Biochemist: The target is a bacterial HNH endonuclease: MAMARHKSRRDFLTGEDFLKAEREKARKLRQTKWWRRKCASGICYYCGRKFKPSELTMDHLIPLAQGGKSVRENLVPACKECNNKKKYLMPWEWDEYLARLKGGTNES

The starting binder is a nanobody, numbered sequentially along its chain: EVQLVESGGGLVQAGESLRLSCAASGSITGVIYSGWYRQPPGKQREGVAAISSGGDTYYAESVKGRFAISKANAKNTVYLQMNSLRPEDTAVYYCKVVTIGGSYWGQGTQVTVSS

Structural biologist: All the structures and effects on binding here are computed predictions, not measurements.

Biochemist: What does G54A, in the binder's CDR2 loop, do?

Structural biologist: Predicted affinity decreases. The backbone of Gly54 hydrogen-bonds to Gln66 in a target loop, whereas alanine only rests against that residue. The binder's Ser52 and Asp56 also lose their hydrogen bonds to Gln66, and its Ile32 loses contact with target Leu61. Even a methyl group seems to disturb the fit, so glycine stays.

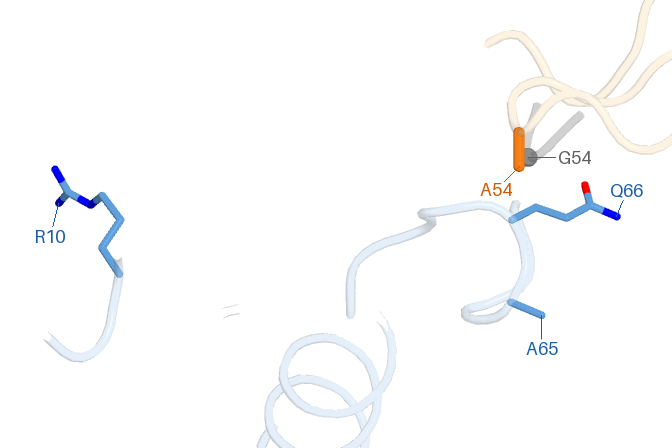
G54A beside target Arg10, Ala65 and Gln66, with the old side chain in gray, the new one in orange and target residues in blue. Only one of the repeated predictions is pictured each time, with dashes for its possible hydrogen bonds; the discussion ignores those that don't recur across predictions.

Biochemist: And Y58A, further along CDR2?

Structural biologist: That mutation is expected to reduce affinity. Tyr58 lies against a nonpolar patch formed by target Met90, Pro91 and Trp92, while alanine reaches only Met90. So short a side chain probably covers too little of the patch, and the mutant is dropped.

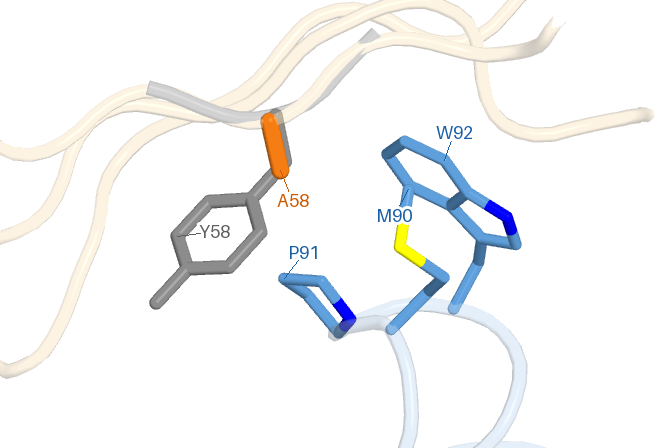
Y58A with target Met90, Pro91 and Trp92.

Biochemist: How does G54Y fare?

Structural biologist: Predicted affinity decreases sharply. The mutant cannot be placed reliably on the target, so its contacts are unknown. A plausible reading is that an aromatic ring cannot fit where glycine brings the binder's backbone up to target Gln66.

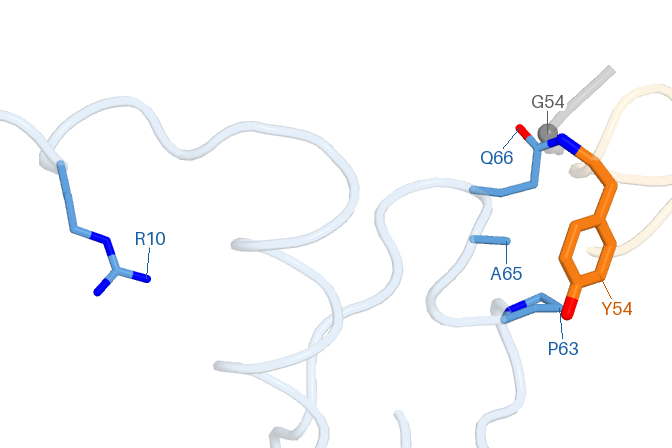
G54Y near target Arg10, Pro63, Ala65 and Gln66.

Biochemist: What about S53D, next door?

Structural biologist: It is expected to reduce affinity greatly. Ser53 hydrogen-bonds to the backbone of target Gln66, and with aspartate no dependable complex emerges. Serine can donate a hydrogen bond and a charged aspartate side chain cannot, which may be the trouble. The starting design remains the parent sequence.

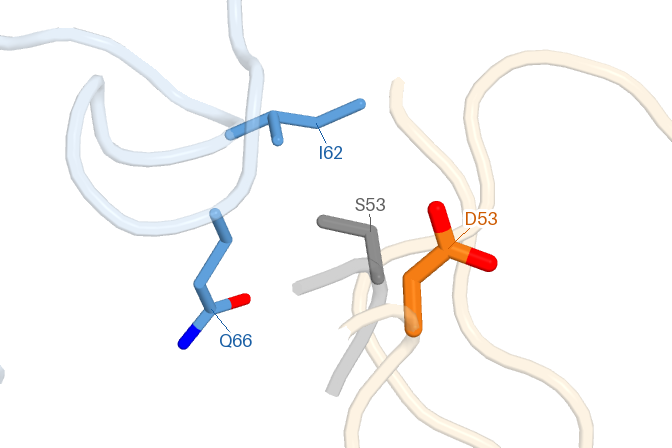
S53D alongside target Ile62 and Gln66.

Biochemist: What happens with Y58K?

Structural biologist: Predicted affinity increases, and this mutant becomes the parent sequence. Of tyrosine's contacts with target Met90, Pro91 and Trp92, lysine keeps only Met90. Alanine does the same, so the contacts don't explain the gain. Lysine's longer chain or positive charge might account for the difference.

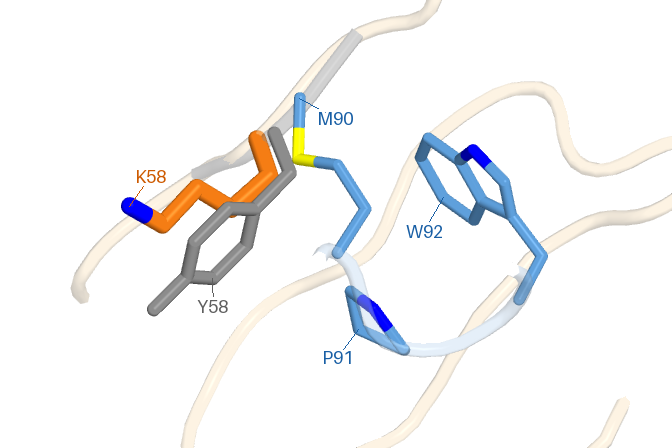
Y58K with target Met90, Pro91 and Trp92.

Biochemist: On that background, what does G54P do?

Structural biologist: There is a large decrease in predicted affinity. In the parent sequence, the Gly54 backbone hydrogen-bonds to both the backbone and the side chain of target Gln66. The proline mutant has no trustworthy binding arrangement. Proline lacks an amide hydrogen and restricts backbone angles, and either could spoil that pairing.

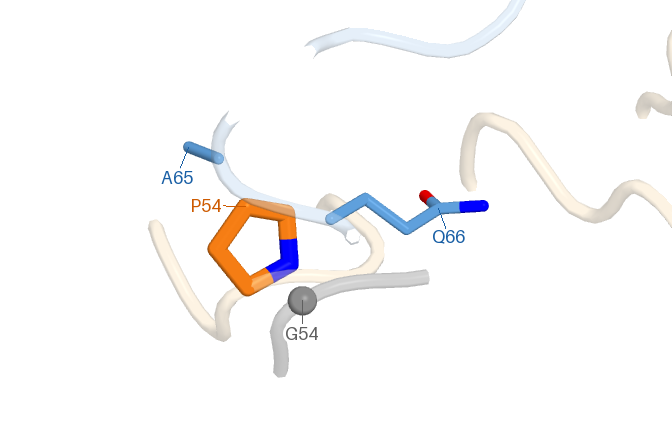
G54P beside target Ala65 and Gln66.

Biochemist: And Y59M, also in CDR2?

Structural biologist: Predicted affinity is essentially unchanged. Tyrosine and methionine alike only graze target Met90 and Trp92, suggesting that this side chain contributes little to the interface. A contact between binder Ile32 and target Ile62 disappears at no evident cost. The parent sequence keeps Tyr59.

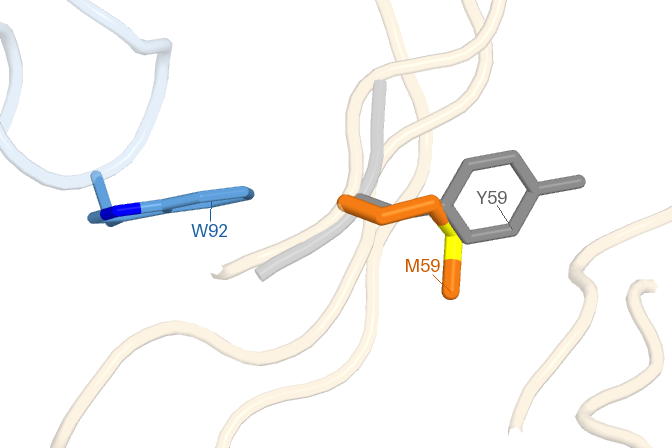
Y59M near target Trp92.

Biochemist: What is the effect of I100R, in CDR3?

Structural biologist: Predicted affinity decreases steeply. Ile100 sits against target Leu61 and Ile62, a match of hydrophobic side chains, and with arginine the binder's placement becomes uncertain. A long, charged residue probably suits that greasy surface poorly, so isoleucine is retained.

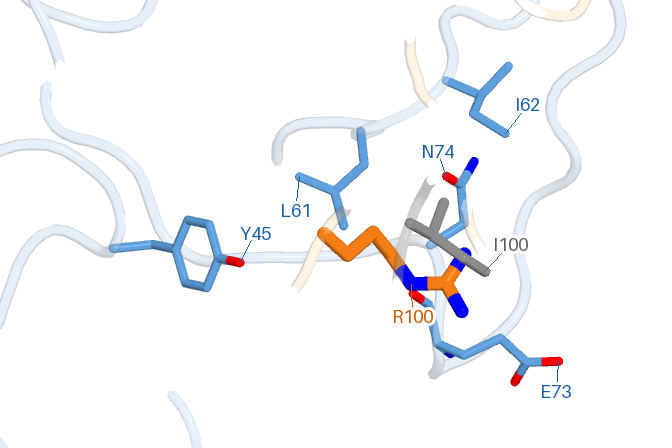
I100R with target Tyr45, Leu61, Ile62, Glu73 and Asn74.

Biochemist: How about G30D, in CDR1?

Structural biologist: It leaves predicted affinity about where it is. Whether glycine or aspartate, this position only brushes target Ile62, and binder Ile32 again loses its contact with that residue. The site seems peripheral enough to tolerate a charge, but the mutation is not carried forward.

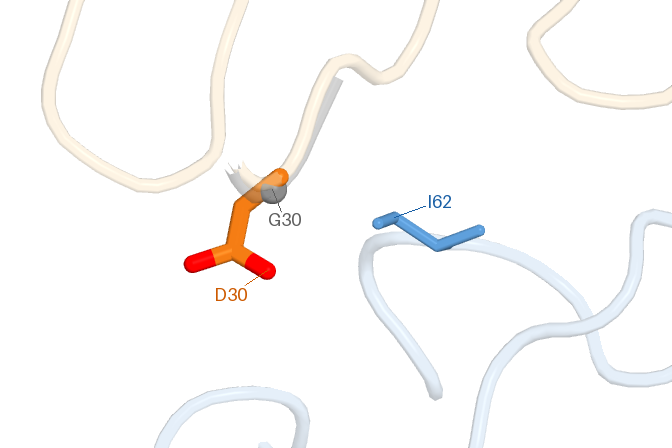
G30D near target Ile62.

Biochemist: What does S53N do in CDR2?

Structural biologist: It is expected to enhance affinity. Asparagine preserves serine's hydrogen bond to the backbone of target Gln66 and adds packing against target Ile62. It is about the size of aspartate but is neutral and can donate hydrogen bonds, which may explain their opposite outcomes. The parent sequence now carries S53N and Y58K.

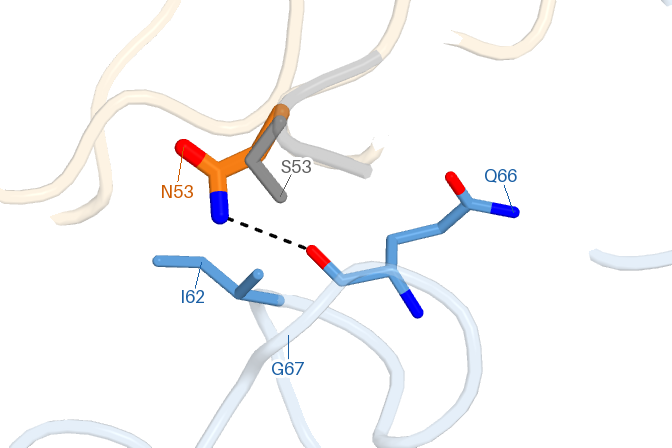
S53N alongside target Ile62, Gln66 and Gly67.

Biochemist: And I32S, in CDR1?

Structural biologist: Predicted affinity decreases a great deal. Ile32 nestles against target Leu61, but the small, polar serine hardly reaches Leu61 or Ile62. Binder Asn53 also loses its packing against target Ile62 and its hydrogen bond to the Gln66 backbone. Ile32 may therefore both cover hydrophobic surface and help position CDR2, and it stays.

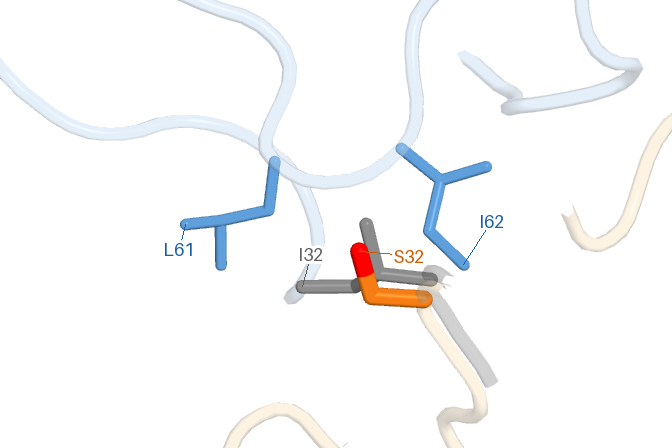
I32S with target Leu61 and Ile62.

Biochemist: How does G54I compare with the parent sequence?

Structural biologist: It is expected to reduce affinity substantially. Isoleucine presses against target Gln66, but glycine's backbone hydrogen bonds to that residue are gone. Binder Asp56 loses its hydrogen bond and packing with Gln66, and Asn53 parts from target Ile62. The branched side chain appears to wedge the loops apart.

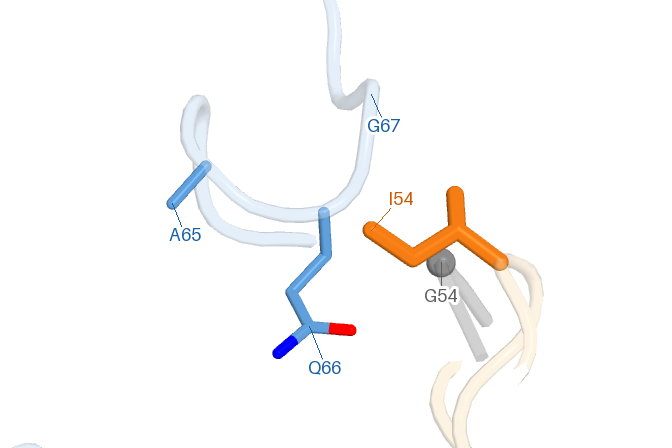
G54I beside target Ala65, Gln66 and Gly67.

Biochemist: What does I100R do now that Asn53 is present?

Structural biologist: Once more, predicted affinity decreases sharply. In this parent sequence Ile100 touches target Glu73 as well as Leu61 and Ile62. One might imagine arginine forming a salt bridge with that glutamate, but no reliable complex is predicted. Preserving the hydrophobic contact seems to matter more than matching a nearby charge.

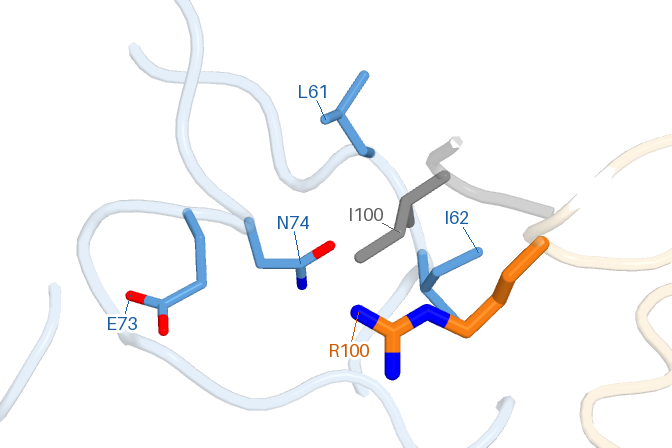
I100R with target Leu61, Ile62, Glu73 and Asn74.

Biochemist: What about S52E, in CDR2?

Structural biologist: Predicted affinity increases, so S52E joins the parent sequence. Serine and glutamate each hydrogen-bond to target Gln66 and lie against it, so the contacts alone don't account for the change. The carboxylate may be a better hydrogen-bond acceptor for the glutamine's amide.

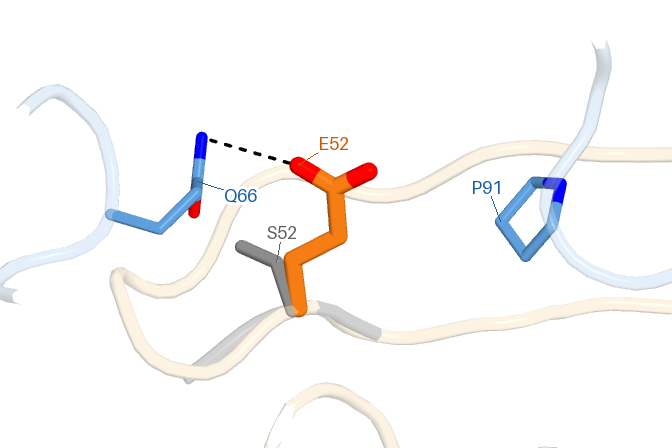
S52E alongside target Gln66 and Pro91.

Biochemist: And E52N at that same position?

Structural biologist: This mutation is expected to reduce affinity greatly. Asparagine still touches target Gln66 but lacks glutamate's hydrogen bond, and binder Gly54 and Asp56 lose their hydrogen bonds to Gln66 too. Because the shorter serine also makes the bond, geometry is a likelier explanation than reach alone. Glu52 is kept.

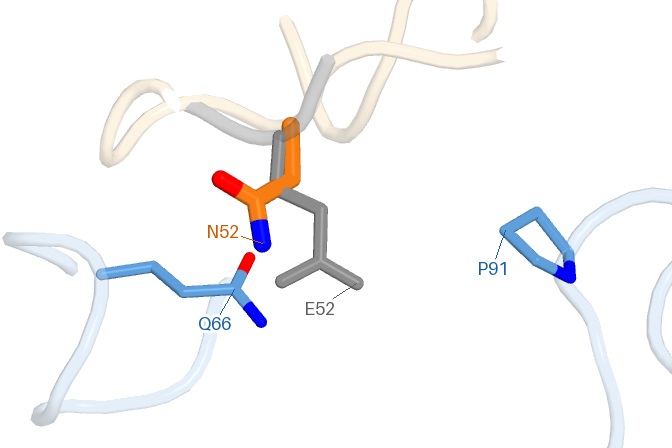
E52N alongside target Gln66 and Pro91.

Biochemist: What happens with G54T?

Structural biologist: Predicted affinity decreases by a wide margin. Threonine trades glycine's backbone hydrogen bonds to target Gln66 for simple packing. The binder's Ile32 and Asn53 lose contact with target Leu61 and Ile62, respectively, and its Asp56 no longer hydrogen-bonds to Gln66. A new hydrogen bond from binder Tyr33 to the backbone of target Pro91 evidently does not compensate.

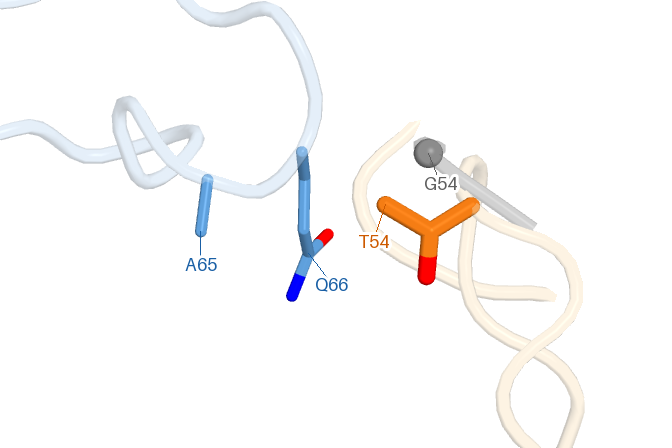
G54T beside target Ala65 and Gln66.

Biochemist: Which design comes out best overall?

Structural biologist: The one combining S52E, S53N and Y58K. Its predicted affinity is far higher than the starting nanobody's, and its interface is modelled with confidence. Its sequence is: EVQLVESGGGLVQAGESLRLSCAASGSITGVIYSGWYRQPPGKQREGVAAIENGGDTKYAESVKGRFAISKANAKNTVYLQMNSLRPEDTAVYYCKVVTIGGSYWGQGTQVTVSS

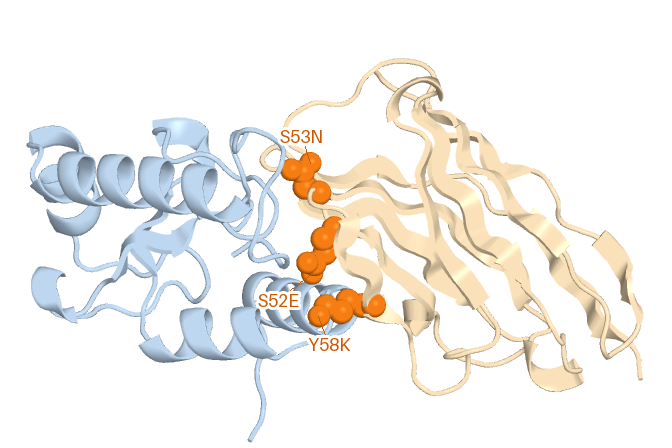
The whole final complex, with the target in pale blue, the binder in pale orange and side chains that differ from the start as orange spheres.

Biochemist: So what does this target want from a binder?

Structural biologist: The predictions favor a CDR2 loop that surrounds target Gln66 with hydrogen bonds. That means glutamate at binder position 52, a neutral asparagine at 53 that also reaches target Ile62, and glycine at 54, with Asp56 completing the network. Glycine appears to be needed for its close backbone approach, since alanine, tyrosine, proline, isoleucine and threonine all decrease predicted affinity.

They also favor hydrophobic side chains, binder Ile32 and Ile100, over target Leu61 and Ile62. At binder position 58, lysine is preferred to tyrosine or alanine, and in the final complex it lies against target Met90 and Pro91. The binder's Tyr33, Tyr37 and Ala50 cover target Pro91 and Trp92, while target Asp95 takes a hydrogen bond from Tyr33 and forms a salt bridge with binder Lys96, although no mutant tests those positions.

Biochemist: And what should a designer avoid?

Structural biologist: The predictions argue against replacing binder Gly54, and against asparagine at 52, aspartate at 53, alanine at 58, serine at 32 or arginine at 100. The mutations at peripheral positions 30 and 59 make little difference. What they favor is refining the CDR2 side chains while preserving the hydrogen bonds to target Gln66 and the hydrophobic packing beside it.